The site on this PqqD family protein poses a mixed chemical problem: a strand offers backbone hydrogen bonds, while the helices beside it mingle hydrophobic side chains with charged ones. A binder has to cover the greasy surface without leaving polar groups stripped of water and unpartnered. Ours is a 124-residue nanobody, numbered sequentially along its chain. All the structures and binding effects here are computed, and none is measured.

Target sequence: MKIRIKSDIALSKTGFVFNPQTGESFSLNPMGSEIFCLLRDGFSTEEVVKIITDRFDVSAHSFSTDLDDFVAMLRRYELTDEA

Starting nanobody: QVQLVESGGGLVQTGDSLRLSCAASGRTSIIHTMGWFRQAPGKERELVAAITWSDGRTYYADFAKGRFTISRDNAKNMLYLRMSSLKPEDTAVYYCAAQIGKFVVSLPEFYDYWGQGTQVTVSS

Folding the sequences together gives this model.
């Protein structure tokens, strides 16, 4: 599944994300920032799972569940466009 | 399982300092991030500060910057929050929380384990 992140959403070096359309913000840890960048670069969620599980000692099932929750949050905070 | 126990809350006066402690026990090796949240009456639980367990990266709410310091002691599995220049609006129940394998550090729904909370009351 490919996720289209809105072009005006900024991610800072410290993991701070701000949506100028809604005024809402939140903070990501380093893994969250890396995932956000991969999705913004056009990798599908399936590709993100493979990339992360190839580089880190984390189960694909557990990571996929956490990634689904993350994507649901991105949609709820209106950070995504229709692809 | 992870158990979290807060201590150090109490009644203080405006301008005072206070240090909160949180002892983590159980399967603490799985903790990725720990944080302090607070909840004032009639308000939602909000982030105060968080710290990534492995590399010590810190995150602060705007109201906490310059006044509060989060720190950790990995050997003792302790999380600390030093609060200075306390104001009446800092009055709240303060919660210690831990996150396992999550990516968002500032939202309470992404924390898996919670302490019981410790009351901090700042009088004018």
């Amino acid at each position: 599944m490919k996720i289209r992140i809105k072009s005006d959403i900024a991610l800072s070096k410290t993991g701070f994300v701000f949506n100028p359309q809604t005024g809402e913000s939140f903070s990501l840890n380093p893994m969250g920032s890396e995932i956000f960048c991969l999705l913004r670069d056009g990798f599908s969620t399936e590709e993100v799972v493979k990339i992360i599980t190839d580089r880190f000692d984390v189960s694909a099932h557990s990571f996929s569940t956490d990634l689904d929750d993350f994507v649901a949050m991105l949609r709820r905070y209106e950070l995504t466009d229709e692809a | 399982q992870v158990q979290l126990v807060e201590s150090g809350g109490g009644l203080v006066q405006t301008g005072d300092s206070l240090r909160l402690s949180c002892a983590a026990s159980g399967r603490t090796s799985i903790i990725h991030t720990m944080g302090w949240f607070r909840q004032a009456p009639g308000k939602e639980r909000e982030l105060v500060a968080a710290i990534t367990w492995s590399d010590g990266r810190t995150y602060y709410a705007d109201f906490a910057k310059g006044r509060f310091t989060i720190s950790r002691d990995n050997a003792k599995n302790m999380l600390y929050l030093r609060m200075s220049s306390l104001k009446p609006e800092d009055t709240a129940v303060y919660y210690c929380a831990a996150q396992i394998g999550k990516f968002v550090v500032s939202l309470p729904e992404f924390y898996d384990y919670w302490g019981q909370g410790t009351q901090v009351t700042v009088s004018s």

At the outset CDR3 makes most of the contacts. Its F103 and V105 pair backbones with target N29 and S27, respectively, and the F103 ring lies among the helices. Each trial is compared with the parent sequence, meaning the best design so far.

The first trial is V104->L + L107->D, and of the two, parent sequence and variant, the parent is by far the better predicted binder. Its V104 rests on target F26, L28 and F70, and its L107 on F26 and Y77, whereas the variant cannot be placed reliably. Burying a carboxylate against aromatic rings is a plausible cost, though the larger side chain at 104 may contribute.

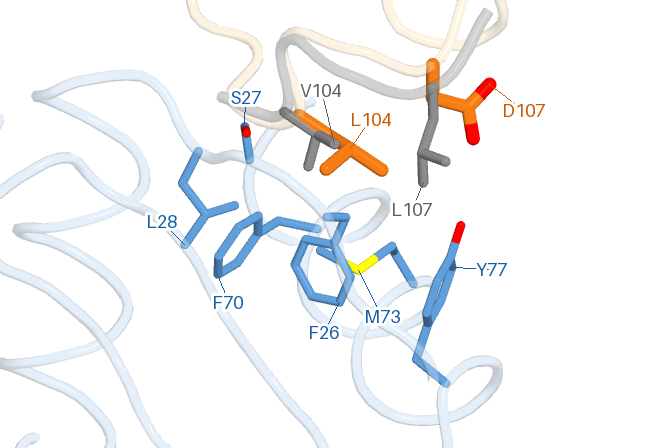
V104->L + L107->D beside target F26, L28, F70 and Y77, with old side chains gray, new ones orange and target residues blue. The close-ups each come from a single predicted structure, whose polar contacts are dashed; the description keeps to bonds found in a majority of the models.

Grafting G101->D onto the parent sequence improves its predicted grip. Glycine and aspartate both only graze target D66, so the contacts do not explain the gain. Losing a glycine might stiffen the loop. D101 is carried forward.

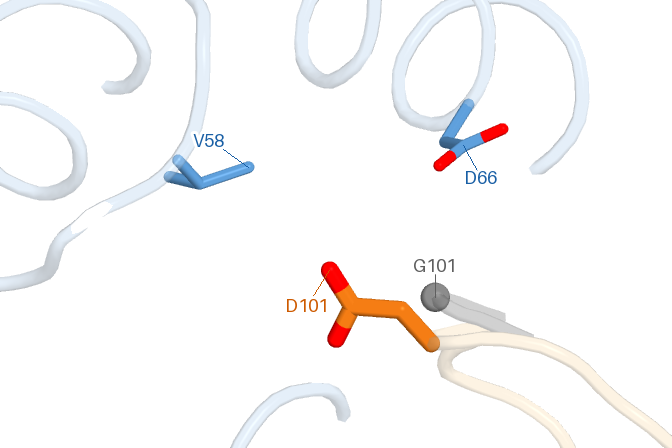
G101->D with target V58 and D66.

A quick look at Q99->N + L107->Y says that it hurts modelled binding badly. In the parent, Q99 hardly reaches target N29, while L107 lies against F26, M73 and Y77. The variant has no dependable binding geometry, so I can suspect the tyrosine but cannot clear the asparagine.

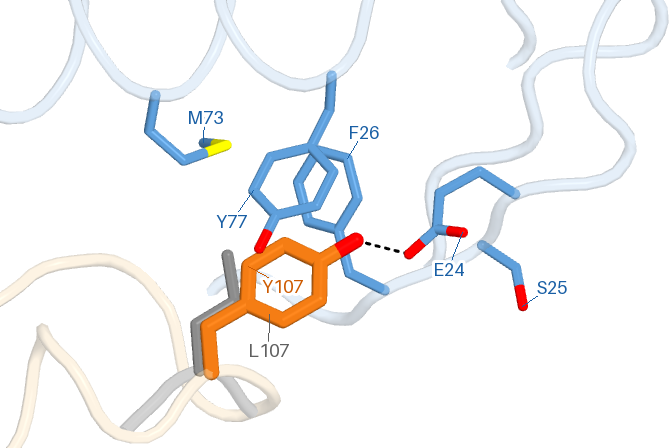
L107->Y with target F26, M73 and Y77.

Here L107->N + F110->L is examined, and computed binding is greatly diminished. The pair puts an amide in place of the leucine touching target F26, M73 and Y77, and removes the ring covering D69, F70 and M73. No convincing complex emerges, possibly because two neighboring hydrophobic contacts weaken together.

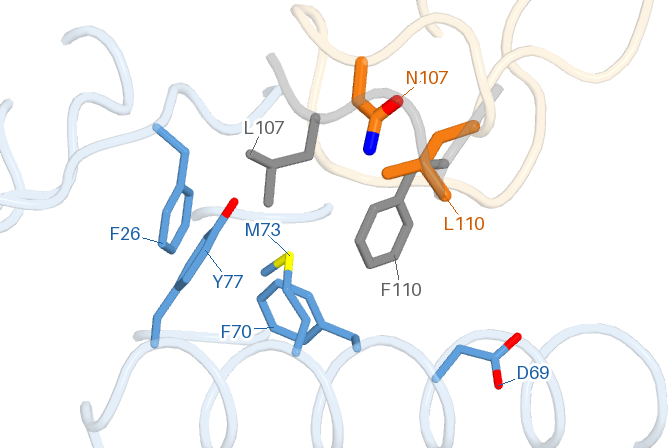
L107->N + F110->L with target F26, D69, F70, M73 and Y77.

In the presence of R57->S + V105->Y, predicted binding appears sharply reduced. R57, in CDR2, only brushes target P30, but V105 sits against S27 and N29 where the backbones pair. A tyrosine might crowd that pairing, although the variant's placement is too uncertain to tell.

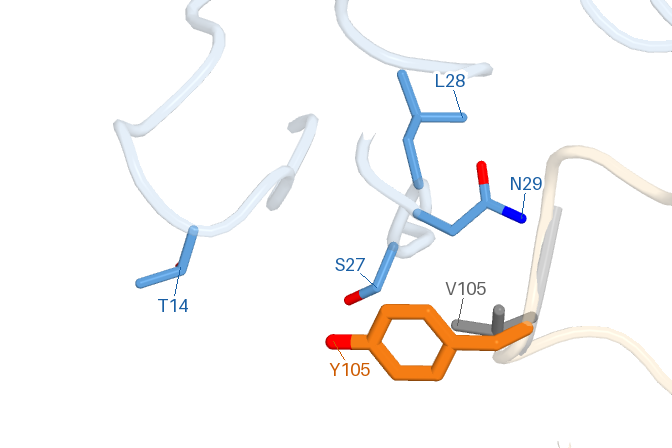
V105->Y with target T14, S27, L28 and N29.

The modelled interaction made by the F103->W + F110->W variant gains strength over the parent sequence. W103 keeps the backbone bond to target N29 and the packing against M31, G32, I35, F63, D66 and F70, and now reaches L67 too. W110 adds target D66 to its neighbors. Elsewhere, binder Y59 finds a hydrogen bond to the target L28 backbone and D101 meets V58, while L107 draws away from M73 and Y77 and E109 loses its salt bridge to R76. The larger indoles probably fill the helical surface better, and both are kept.

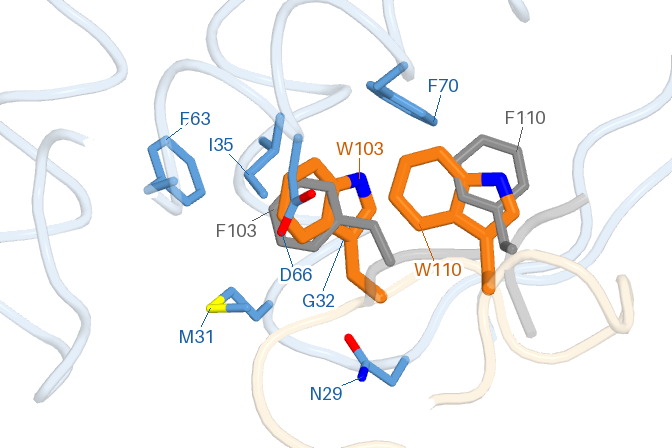
F103->W + F110->W with target N29, M31, I35, F63, D66 and F70.

Between the parent sequence and the S106->Y + L107->Y variant, the parent is predicted to bind far better. Y107 makes a hydrogen bond to target Y77, which leucine only skimmed, and CDR1 gains contacts. However, the bond from S106 to the target S27 backbone disappears, and binder V104 leaves F26 and L28. The new contacts apparently cannot pay for a looser hold on the strand.

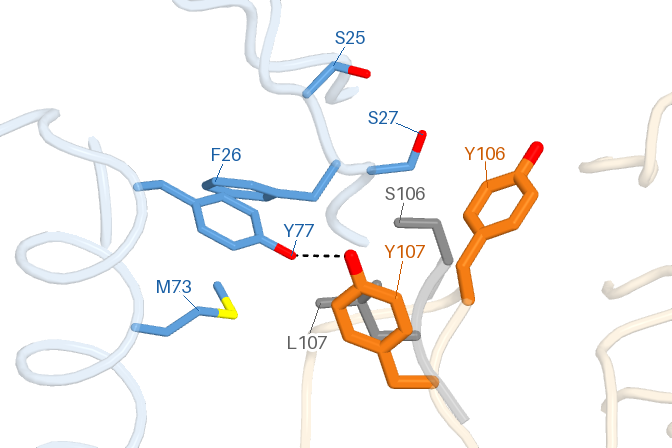
S106->Y + L107->Y with target F26, S27, M73 and Y77.

Introducing D55->G + L107->I leaves the predicted grip about unchanged. Position 55 gives up a marginal contact with target P30, I107 settles against F26, and binder R57 bonds to the target K13 backbone. Another aliphatic residue seems tolerable at 107, but the parent sequence stays.

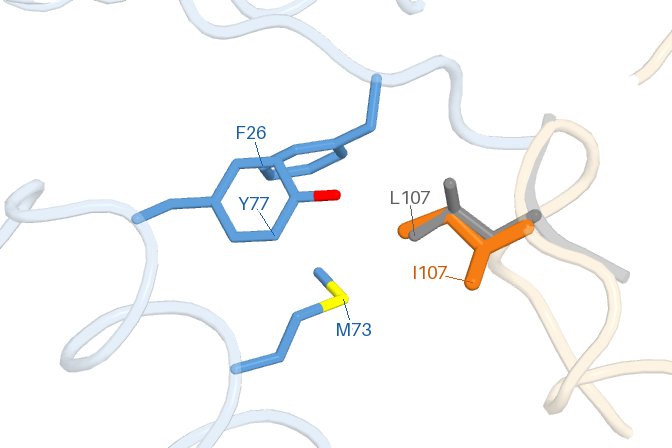
L107->I with target F26, M73 and Y77.

On a quick pass, K102->V + S106->R seems very damaging to computed binding. The lysine lies against target D66 and the serine bonds to the S27 backbone, and with both replaced no trustworthy complex forms. Valine lacks lysine's reach and charge, and arginine is much bulkier than serine, so either could be responsible.

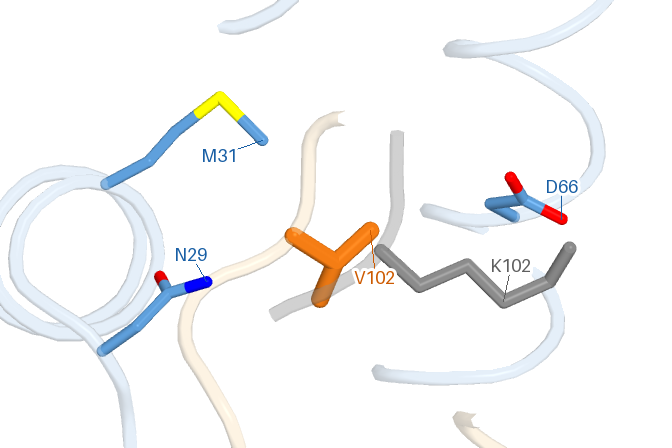
K102->V laid onto the earlier design's pose, with target N29, M31 and D66.

When W103->F + S106->T is examined, predicted binding is diminished. T106 preserves serine's contacts with target S27, but F103 falls short of L67, and binder Y59 stops packing against L28. A salt bridge gained between binder K102 and target D66 does not make up the difference. The smaller ring looks the likelier cause.

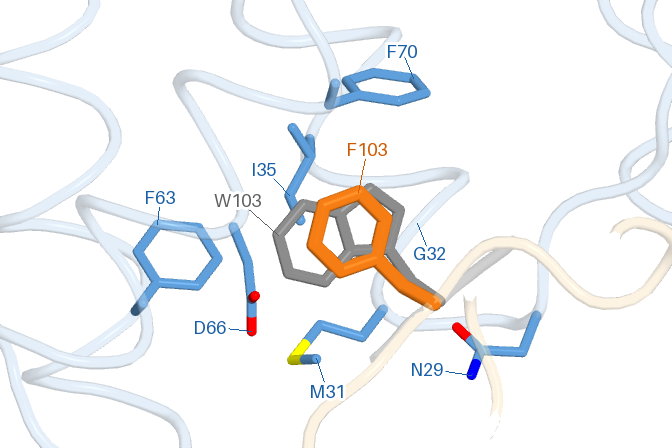
W103->F with target N29, M31, I35, F63, D66 and F70.

With D101->Q present, modelled binding appears essentially unaffected. Both side chains lean on target V58, which suggests that the negative charge matters little here. The parent sequence keeps D101.

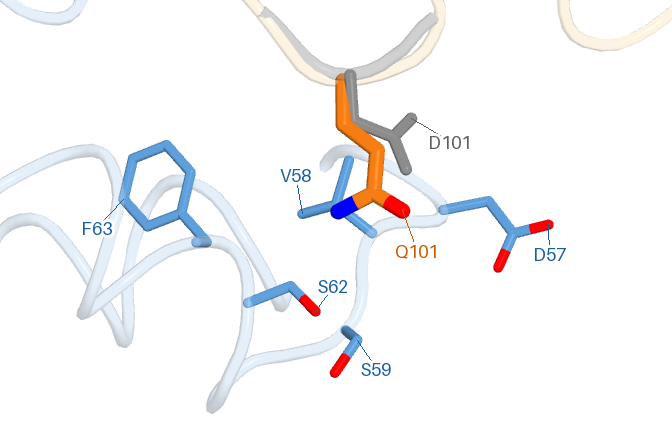
D101->Q with target D57, V58, S59, S62 and F63.

The computed interaction of the Y59->H + V104->I variant loses strength against the parent sequence. Histidine lacks tyrosine's hydrogen bond to the target L28 backbone and only grazes S27 and L28. I104 holds target F70 and M73 but lets go of F26 and L28. Both positions thus lose contact around the strand, which may outweigh the salt bridge that binder K102 again gains.

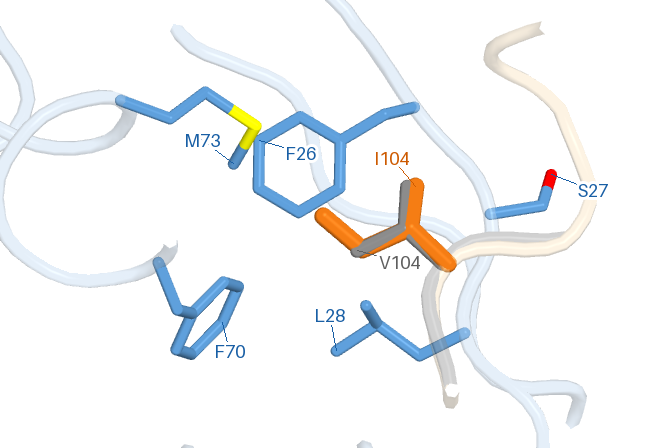
V104->I with target F26, L28, F70 and M73.

Set the Y59->M + S106->P variant beside the parent sequence, and the parent is much the better predicted binder. The variant finds no reliable placement. Both replacements remove hydroxyl-bearing residues that bond to the target backbone, at L28 and S27 respectively, and proline may also distort CDR3.

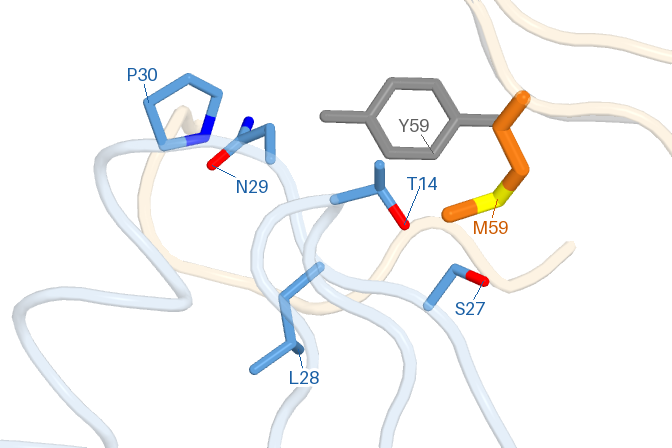
Y59->M laid onto the earlier design's pose, with target T14, S27, L28 and P30.

Grafting S106->T + L107->F onto the parent sequence tightens its predicted grip. T106 retains the bond to the target S27 backbone and adds contact with F26. F107 lies against target F26, M73 and Y77, which leucine scarcely reached. Binder H32 also meets target N29, although V104 gives up F26. Phenylalanine plausibly supplies reach without a polar group to bury, but the trial does not separate its contribution from threonine's. Both are carried forward.

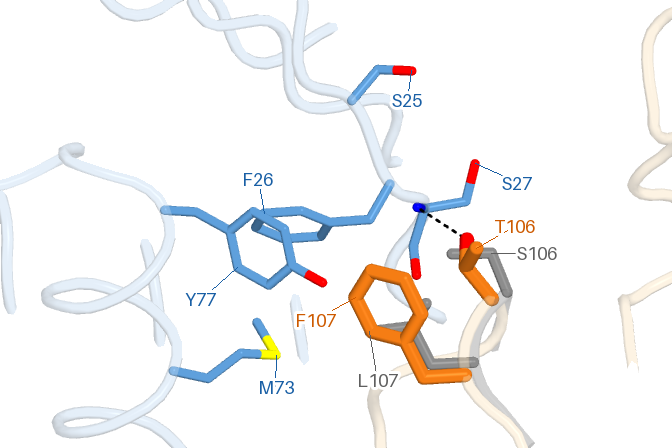
S106->T + L107->F with target F26, S27, M73 and Y77.

A quick reading of K102->G + W103->Y is that it hurts predicted binding severely. The backbone bonds to target N29 survive, but glycine forfeits lysine's packing and salt bridge with D66, and tyrosine misses L67. Binder Y59 leaves target L28, while D101 leaves V58 and approaches the like-charged D66. Charge repulsion and a hydroxyl in a largely hydrophobic pocket could both contribute, despite the return of binder E109's salt bridge.

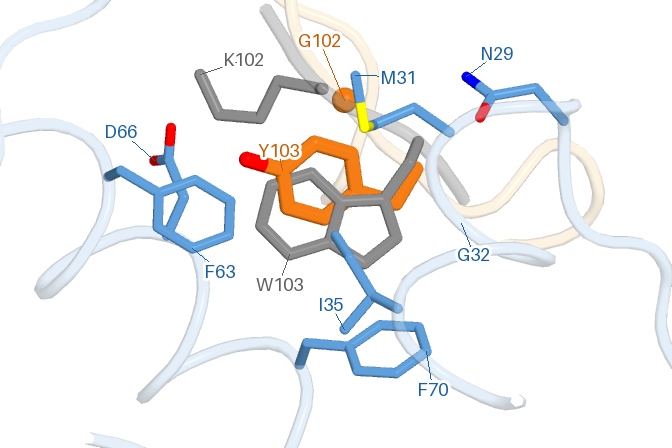
K102->G + W103->Y with target N29, M31, I35, F63, D66 and F70.

Here W103->M is examined alone, and computed binding is diminished. Methionine keeps the backbone bond to target N29 but loses M31 and L67. Hydrophobicity alone seems insufficient in a pocket that suits the broad indole.

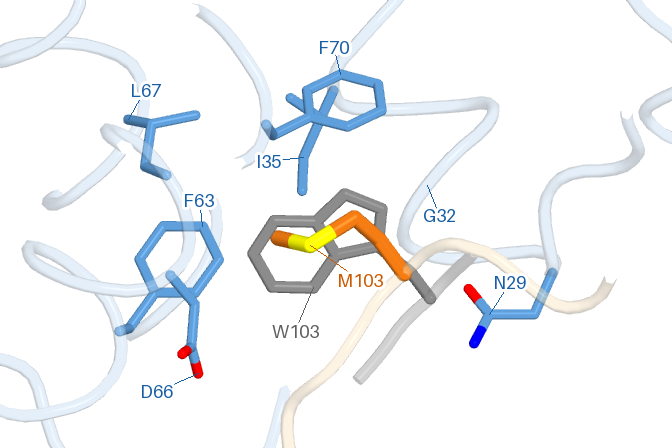
W103->M with target N29, I35, F63, L67 and F70.

In the presence of K102->N, predicted binding appears weaker. The backbone bond to target N29 persists, but the packing and salt bridge with D66 go, as do binder H32's contacts with N29. This single replacement argues for a long, positive side chain at 102.

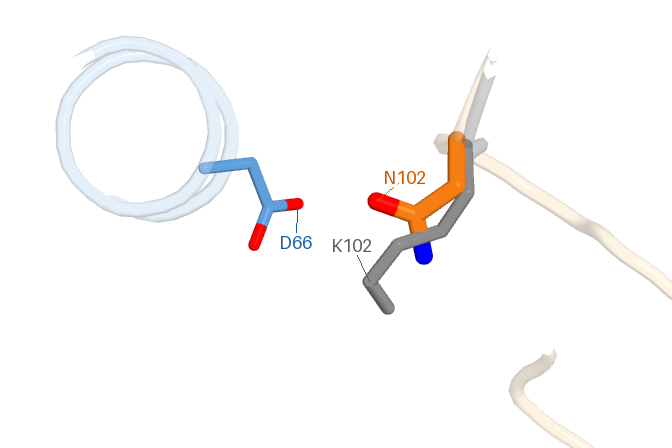
K102->N with target D66.

The best design overall carries G101->D + F103->W + S106->T + L107->F + F110->W. It is predicted to bind far better than the starting nanobody, and its interface is modelled with confidence.

Final sequence: QVQLVESGGGLVQTGDSLRLSCAASGRTSIIHTMGWFRQAPGKERELVAAITWSDGRTYYADFAKGRFTISRDNAKNMLYLRMSSLKPEDTAVYYCAAQIDKWVVTFPEWYDYWGQGTQVTVSS

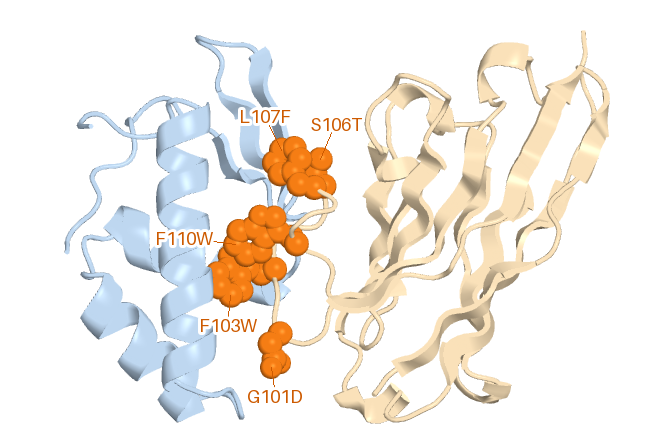
The whole final complex, with the target pale blue, the binder pale orange and the side chains that differ from the start as orange spheres.

The predictions favor a binder whose CDR3 residues 102 to 107 follow the target backbone at S27 and N29 while filling the hydrophobic surface alongside. Tryptophan is the preferred anchor at 103, the only residue tried there that reaches target L67, and lysine at 102 answers D66. With less certainty, because they are tested only in pairs, the predictions favor valines at 104 and 105, a small hydroxyl residue at 106, phenylalanine at 107 against target F26, M73 and Y77, and tryptophan at 110 over D66, D69 and F70. The same caution applies to Y59 in CDR2, which bonds to the target L28 backbone. At 101, aspartate does better than glycine, and glutamine serves about as well as aspartate.

They disfavor shrinking 103 or removing the lysine at 102. Variants with polar residues at 107, tyrosine included, or with bulky residues or proline at 106 all fare far worse, though always alongside another replacement. A new hydrogen bond or salt bridge is not expected to rescue a design that gives up its central packing or its hold on the strand.